Changing an antibody Fv against a putative restriction endonuclease

The target is a putative restriction endonuclease from Actinomycetes, possibly a single domain of it: MSAGPVAPAWMHEHVTAEQYDSWSEEQCAGIEIVDGMVVVSPSASKRRNRLARILANALDSAAGREWNADTDFDVRLQDVPLSNRRPDVVVHRADAIDVTPTRPEHVLLVVEAAAPFPVEVDLGAV

The starting heavy (HC) and light (LC) variable domains, each numbered sequentially, are: VH: EVKLVESGGGLGQPGGSLRLSCATSGFTFSIWNMNWARQPPGKALEWLGFIRNKEQGETTEYSASVKGRFTISRDNSQGILYLQMNTLRAEDSATYYCARESRRGLDYWGQGTSVTVSS VL: DVLMTQTPLSLPVSLGDQASISCRFSQSLLDSNGSRYLEWYLQKSGQSPKLLIYKSSYRFSGVPDRFSGSGSGTDFTLKISRVEAEDLGVYYCFQKLKTPFTFGGGTKLEIK

Backbone model:
């Protein structure tokens, strides 16, 4: 369900990995890239952001030292065409060799916080 | 490969001017914000200012220590960042660095160019 | 302006020691946009600074996992779990939340 404001012109053009990597955190807020196209999500509420942080802290504690849980984290699925996700929480290897960008092979799971609705969990290969 | 190379350093006179260049390659210069920093001999790093990318209008911000005396500019067609240093002072003696800005920090730095202002 | 106090100024260690470096700000780095712009840099003798940590806790590409960043509000810490010879040099915290951006005063990590 789309609920965003009128998209700027650049959101209708194919975004390259270099363009995306040059953007600020403010420019990346509330967007994901799917096959070069910008997908705008509703602005995160203070409640959703707090829930994501609480969940990330809980997962970080439970995961031990091998894994980290973070918010505001890019997960790069592919470079061309660019596909880049920003899940609410990402659990990834603490010792990831190449952290820029984070790739699916180093991600244990991602969580989308949609309270009170079901949380989506994806267990990646380790 | 991303590369930044500063040049134009050397000996300056108090009240004089110098212009530093930062030649870039390996990335699309015009879409990136760029920074200048300096380090006096034996002292801490000091941020000097930045210039925004072409789409954001190439606007600049400066530290108080250089505001009004130094000017950052860019040539997007040649991929060159500039620092115009006017009204030089002895305390401007330092190694000057350019750096590329990303949301992941200042990810690439040049090797630095040395400026000495005689006292 | 954001004032930053980095401690200690000098940190003598033996190889294999844990090292801890602190950076304190005059005001909170938390903002209404949820952004955090605290970074850590290492400068080895005769070299340019190199980025280690961004967003206070994320390791930059190629940075060993013995480096970790933590903190919130006004107090931030960089830890090295087991110091190696290649870790020696001067460490700087850096904030780019508000212009003018500022570096901390530096911490020289050196052998006892």
């Amino acid at each position: 369900m789309s609920a965003g404001p009128v998209a700027p012109a650049w959101m209708h053009e194919h975004v390259t990995a270099e363009q995306y990597d040059s953007w600020s955190e403010e420019q990346c807020a509330g967007i994901e890239i799917v096959d070069g196209m910008v997908v705008v999500s509703p602005s995160a509420s203070k409640r959703r952001n707090r829930l994501a942080r609480i969940l990330a802290n809980a997962l970080d504690s439970a995961a031990g030292r091998e894994w980290n849980a973070d918010t505001d984290f890019d997960v790069r699925l592919q470079d061309v065409p660019l596909s880049n996700r920003r899940p609410d929480v990402v659990v990834h290897r603490a010792d990831a060799i190449d952290v820029t960008p984070t790739r699916p092979e180093h991600v244990l799971l991602v969580v989308e916080a949609a309270a009170p609705f079901p949380v989506e969990v994806d267990l990646g290969a380790v | 490969e991303v590369k930044l190379v500063e040049s134009g350093g050397g000996l300056g006179q108090p009240g004089g001017s110098l212009r530093l260049s930062c030649a870039t390659s390996g990335f699309t210069f015009s879409i990136w914000n760029m920074n200048w920093a300096r380090q006096p001999p034996g002292k801490a790093l000091e941020w000097l200012g930045f210039i925004r990318n072409k789409e954001q209008g190439e606007t600049t911000e400066y530290s108080a220590s250089v505001k009004g005396r130094f000017t950052i500019s860019r040539d997007n067609s040649q991929g060159i960042l500039y620092l115009q240093m006017n009204t030089l002072r002895a305390e401007d003696s330092a190694t000057y660095y350019c750096a590329r800005e990303s949301r992941r920090g200042l990810d690439y730095w040049g090797q630095g160019t040395s400026v000495t202002v005689s006292s | 302006d954001v004032l930053m106090t980095q401690t200690p100024l000098s940190l003598p260690v033996s190889l294999g020691d844990q090292a801890s470096i602190s950076c304190r700000f005059s005001q909170s780095l938390l903002d209404s946009n949820g952004s955090r712009y605290l970074e850590w840099y290492l400068q080895k003798s005769g070299q340019s600074p190199k980025l280690l940590i961004y967003k206070s806790s994320y390791r930059f590409s190629g940075v060993p996992d013995r480096f970790s960043g933590s903190g919130s509000g006004t107090d931030f810490t960089l830890k090295i779990s087991r110091v190696e010879a290649e870790d020696l040099g001067v460490y700087y915290c850096f904030q780019k939340l508000k212009t003018p951006f500022t570096f901390g005063g530096g911490t020289k990590l050196e052998i006892k």

All structures and outcomes here are predicted by a model rather than measured, and real binding may differ.

Design 1. Changing HC tryptophan 32 to threonine is expected to reduce affinity. In CDR-H1, Trp32 hydrogen bonds to the target's Glu18 and rests against Glu18, Asp21 and Ser22. With threonine, the model cannot place the antibody with confidence, probably because so short a side chain cannot cover the same helical surface.

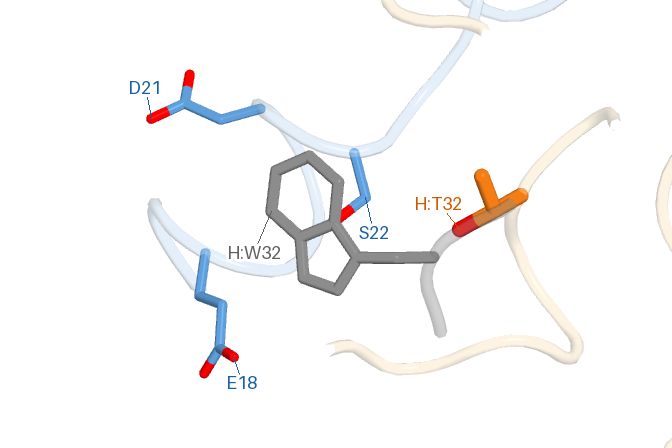
HC tryptophan 32 to threonine beside target Glu18, Asp21 and Ser22, with the old side chain gray, the new one orange and target residues blue. Only one of the repeated predictions is pictured each time, with dashes for its possible hydrogen bonds; the text follows the consensus of the predictions, so the two can differ.

Design 2. Changing HC threonine 28 and HC isoleucine 31 both to arginine is predicted to be damaging. In the starting CDR-H1, Thr28 hydrogen bonds to target Glu18, while Ile31 lies against Glu18, Gln19 and Ser22, its backbone bonding to Ser22. No reliable pose emerges for the variant. Arginine could complement the nearby acid but may be too long here, and either change could be responsible.

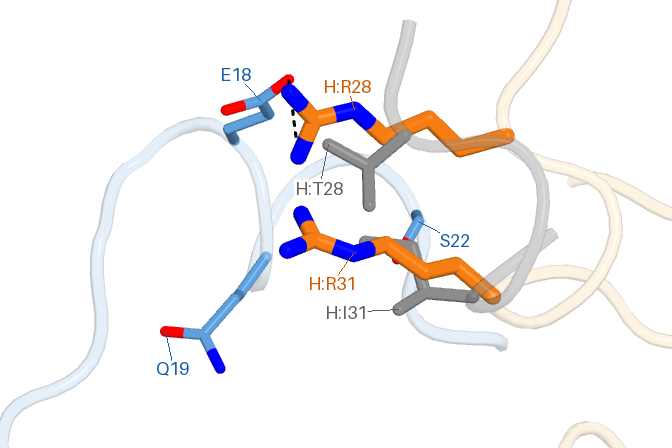
HC threonine 28 and isoleucine 31 to arginine, with target Glu18, Gln19 and Ser22.

Design 3. With LC tyrosine 58 changed to asparagine, the antibody is more likely to bind, by the model. Tyr58, in CDR-L2, sits against target Asp70 and Phe73 and hydrogen bonds to the backbone of Thr71. Asparagine keeps the packing but loses the bond, so the contacts do not explain the gain, though a smaller residue may fit this strand more easily. This design becomes the current lead.

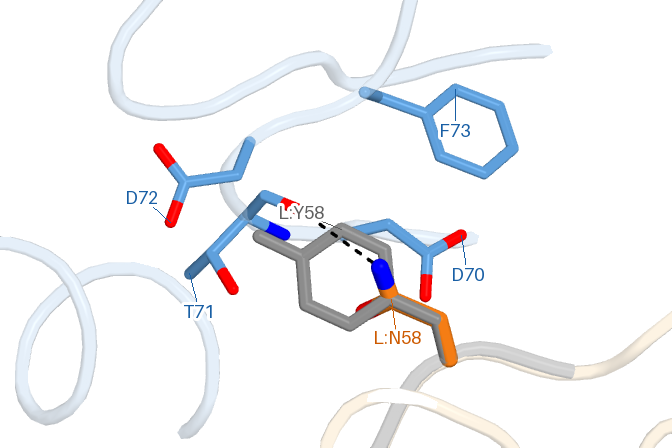
LC tyrosine 58 to asparagine near target Asp70, Thr71, Asp72 and Phe73, with the old binder laid onto the new pose.

Design 4. Changing HC phenylalanine 27 to tryptophan and LC serine 57 to threonine lowers predicted affinity relative to the current lead. Either ring at HC 27 only grazes target Glu18. LC Ser57 brushes target Asp70, whereas threonine finds no consistent partner. Both changes add bulk without adding contact, but these small differences do not reveal the cause.

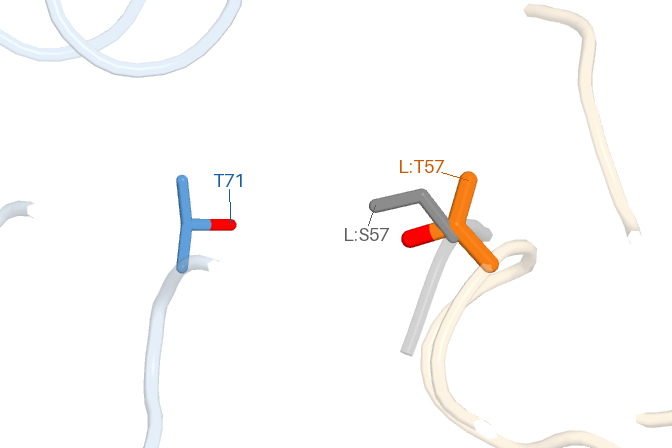
LC serine 57 to threonine, with target Thr71.

Design 5. The pairing of HC arginine 103 to lysine with LC serine 35 to asparagine is expected to reduce affinity. Arg103, in CDR-H3, nestles among target Tyr20, Ser24, Glu25 and Cys28, forms salt bridges with Asp21 and Asp74, and hydrogen bonds to the backbones of Tyr20 and Trp23. Lysine keeps the packing and salt bridges, but loses the Tyr20 bond and holds Trp23 through its own backbone. LC 35 stays marginal, while LC Lys55 swaps a backbone bond to target Asp72 for a salt bridge. Arginine's broader hydrogen-bonding head may matter, although its effect is not isolated.

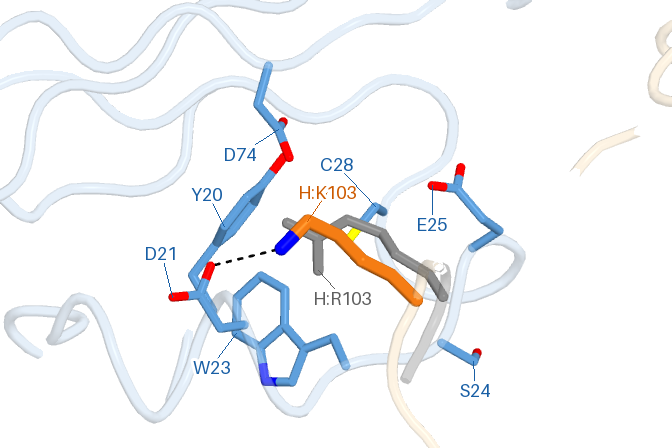
HC arginine 103 to lysine among target Tyr20, Asp21, Trp23, Ser24, Glu25, Cys28 and Asp74.

Design 6. Changing HC arginine 104 to tyrosine is predicted to be tolerated, with no clear gain. In the current lead, this CDR-H3 arginine forms salt bridges with target Asp21 and Asp74 and touches Thr100. Tyrosine instead hydrogen bonds to Asp21 and lies against Asp21, Thr100 and Pro101, while neighboring HC Arg103 rearranges its bonds. The added packing may offset the lost charge. Arg104 stays.

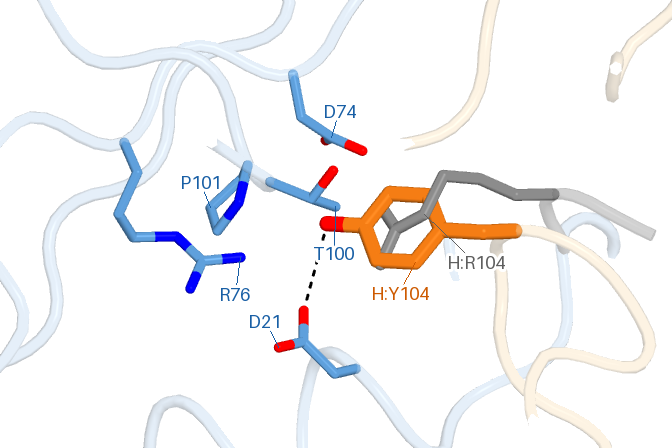
HC arginine 104 to tyrosine, with target Asp21, Asp74, Arg76, Thr100 and Pro101.

Design 7. When HC serine 102 becomes methionine, the design is less likely to bind, by the model. The CDR-H3 serine makes only glancing contact with target Asp21, yet the variant has no dependable pose. A long, nonpolar side chain may crowd this polar spot or disturb the loop carrying HC Arg103.

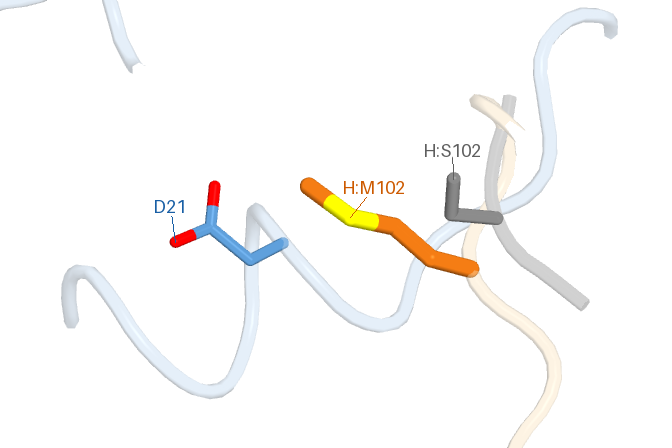
HC serine 102 to methionine beside target Asp21.

Design 8. Changing LC serine 61 to glycine leaves expected affinity about the same. The CDR-L2 serine hydrogen bonds to the backbone of target Ile97, whereas glycine merely skims Ile97 and Thr100. HC Arg104 gains contact with target Pro101. The serine's bond appears dispensable, but the current lead is unchanged.

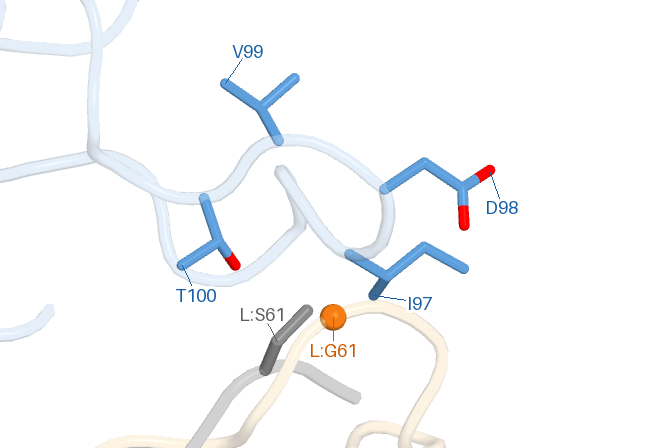
LC serine 61 to glycine near target Ile97, Asp98, Val99 and Thr100.

Design 9. Changing HC glutamine 56 to leucine together with LC tyrosine 54 to arginine is predicted to be damaging. In CDR-H2, glutamine and leucine alike only just reach target Gln27. The framework Tyr54 lightly touches target Phe73, and arginine loses even that. Such faint contacts leave the result unexplained, and neither change can be singled out.

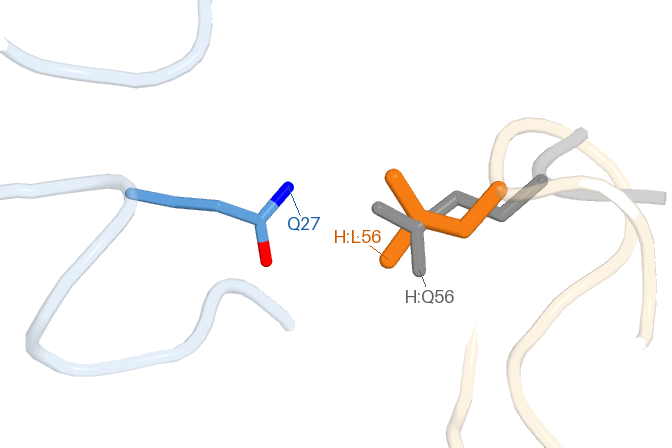
HC glutamine 56 to leucine beside target Gln27.

Design 10. Changing HC isoleucine 31 to threonine and LC arginine 36 to lysine is expected to enhance affinity. Thr31 gives up isoleucine's packing but keeps the backbone bond to target Ser22 and adds a side-chain bond to it. In CDR-L1, Arg36 pairs with target Asp72, while lysine bridges both Asp72 and Glu25, despite approaching the positive Arg86.

The pose also shifts. HC Thr28 and Trp32 lose their hydrogen bonds to target Glu18, but CDR-H2 engages: HC Arg52 forms a salt bridge with Glu26, HC Asn53 bonds to Gln27 and HC Glu55 meets Trp10. This wider grip may account for the gain, which cannot be assigned to one change. Both carry forward in the current lead.

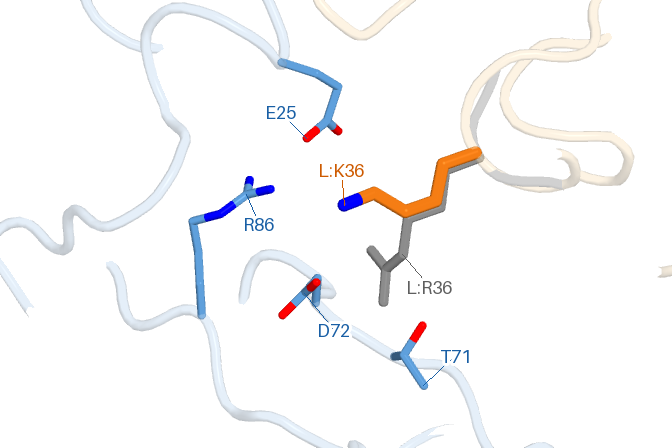
LC arginine 36 to lysine with target Glu25, Thr71, Asp72 and Arg86, the old binder laid onto the new pose.

Design 11. Predicted affinity falls sharply when HC asparagine 53 becomes aspartate. The CDR-H2 asparagine hydrogen bonds to target Gln27, and without it the model finds no convincing pose. Aspartate has a similar shape, so the likely trouble is losing a hydrogen bond donor or bringing negative charge toward an acidic helix.

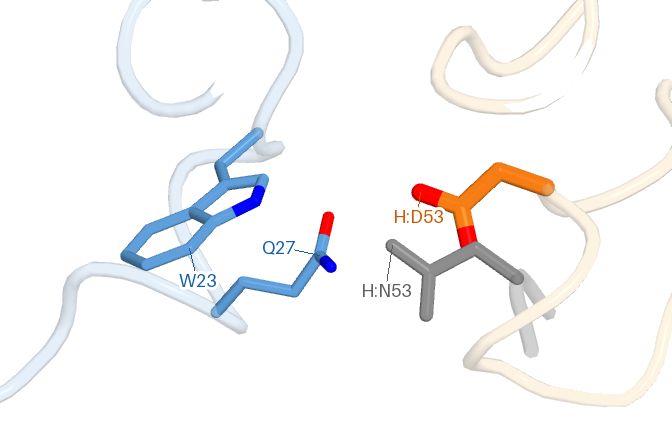
HC asparagine 53 to aspartate, with target Trp23 and Gln27.

Design 12. Changing HC glutamate 55 to tyrosine makes the design much less likely to bind, by the model. Glu55, also in CDR-H2, rests on target Trp10, bonds to it through the backbone and hydrogen bonds to Gln27. The variant's placement is uncertain, suggesting that a rigid ring cannot fit where the flexible glutamate does.

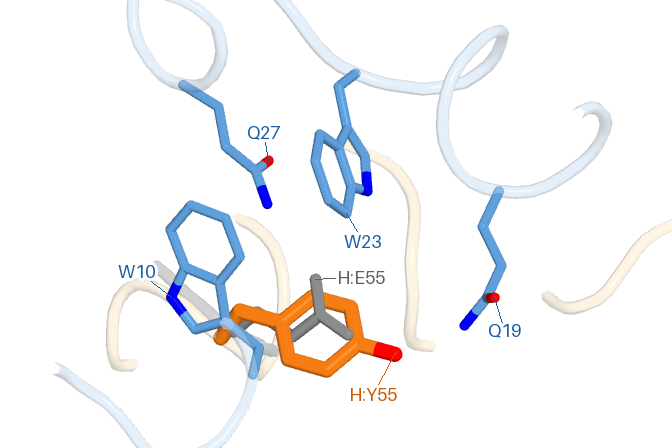
HC glutamate 55 to tyrosine near target Trp10, Gln19, Trp23 and Gln27, with the variant laid onto the earlier pose.

Design 13. Changing HC glutamate 101 to proline is predicted to be severely damaging. Glu101 hardly reaches target Ser22, so direct contact does not explain why the model loses confidence in the pose. Proline restricts the backbone and removes its amide hydrogen, which may distort CDR-H3.

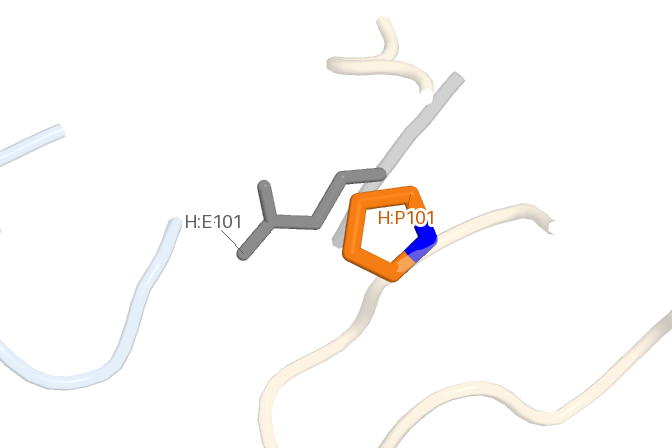
HC glutamate 101 to proline, with no target residue close enough to be drawn.

Design 14. Replacing LC arginine 59 with leucine is predicted to be neutral. The CDR-L2 arginine forms a salt bridge with target Asp98, whereas leucine makes no lasting contact, and LC Asn33 also loses its bond to target Thr71. The salt bridge seems to contribute little, perhaps because it is exposed to water. The current lead keeps Arg59.

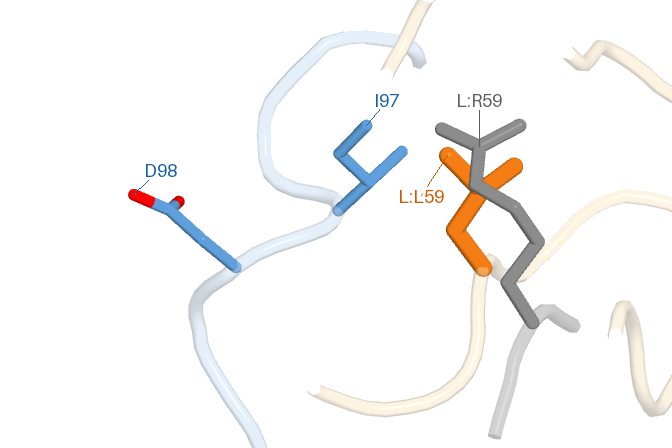
LC arginine 59 to leucine near target Ile97 and Asp98.

Design 15. Changing LC serine 35 to lysine is expected to enhance affinity. The CDR-L1 serine has no steady partner, but lysine reaches target Asp60, hydrogen bonds to the backbone of Ala69 and forms a salt bridge with Asp70. Length and positive charge probably both suit this acidic patch. The pose shifts again: HC Gln56 gains bonds to target Ser24 and Glu26, and HC Trp32 settles against Asp21, while HC Glu55 loses its bond to Gln27 and CDR-H3 gives up some contact with Ser22 and Trp23. The change is kept.

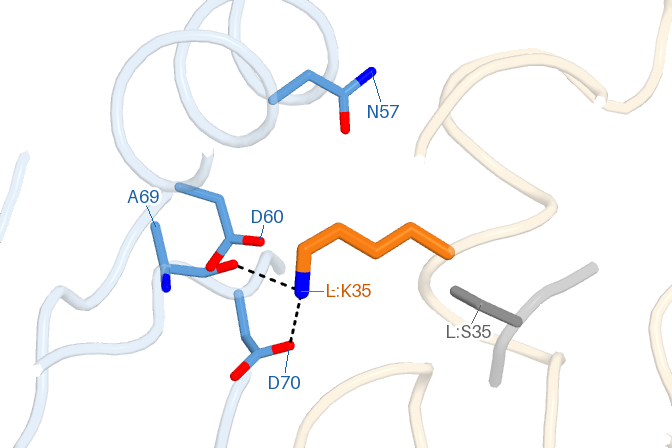
LC serine 35 to lysine, with target Asn57, Asp60, Ala69 and Asp70.

Design 15 is the best overall, carrying HC Thr31 and LC Lys35, Lys36 and Asn58. It is predicted to be far more likely to bind than the start, although the interface is modelled with only moderate confidence.

Its sequence is: VH: EVKLVESGGGLGQPGGSLRLSCATSGFTFSTWNMNWARQPPGKALEWLGFIRNKEQGETTEYSASVKGRFTISRDNSQGILYLQMNTLRAEDSATYYCARESRRGLDYWGQGTSVTVSS VL: DVLMTQTPLSLPVSLGDQASISCRFSQSLLDSNGKKYLEWYLQKSGQSPKLLIYKSSNRFSGVPDRFSGSGSGTDFTLKISRVEAEDLGVYYCFQKLKTPFTFGGGTKLEIK

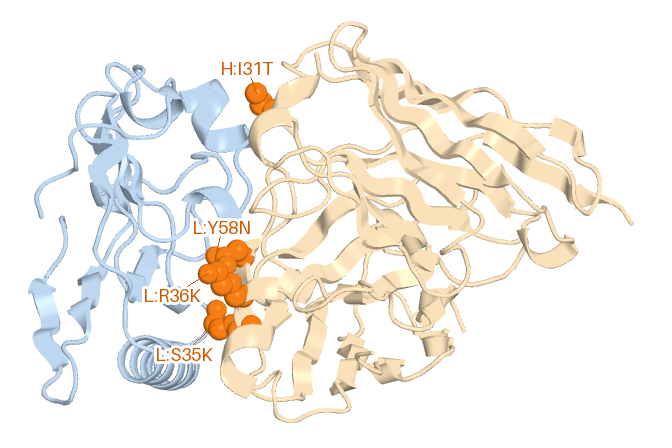
The whole final complex, with the target pale blue, the binder pale orange and side chains that differ from the start as orange spheres.

Against this largely acidic surface, the predictions favor well-placed positive charge: HC Arg103 toward target Asp74 and the backbones of Tyr20 and Trp23, and LC Lys35 toward Asp70. The final pose adds salt bridges from LC Lys36 to Glu25 and Asp72, LC Lys55 to Glu25, and HC Arg52 to Glu26. The predictions also favor an aromatic HC Trp32 over target Asp21 and Ser22, HC Glu55 against Trp10, and compact polar residues elsewhere: HC Thr31 at Ser22, HC Asn53 at Gln27, and LC Asn58, which ends up bonding to Asn68, Asp70 and His92. HC 104, LC 59 and LC 61 appear more forgiving.

The model disfavors shrinking HC 32 to threonine, placing arginines at HC 28 and 31 together, negative charge at HC 53, a bulky ring at HC 55, proline at HC 101 and a long nonpolar side chain at HC 102.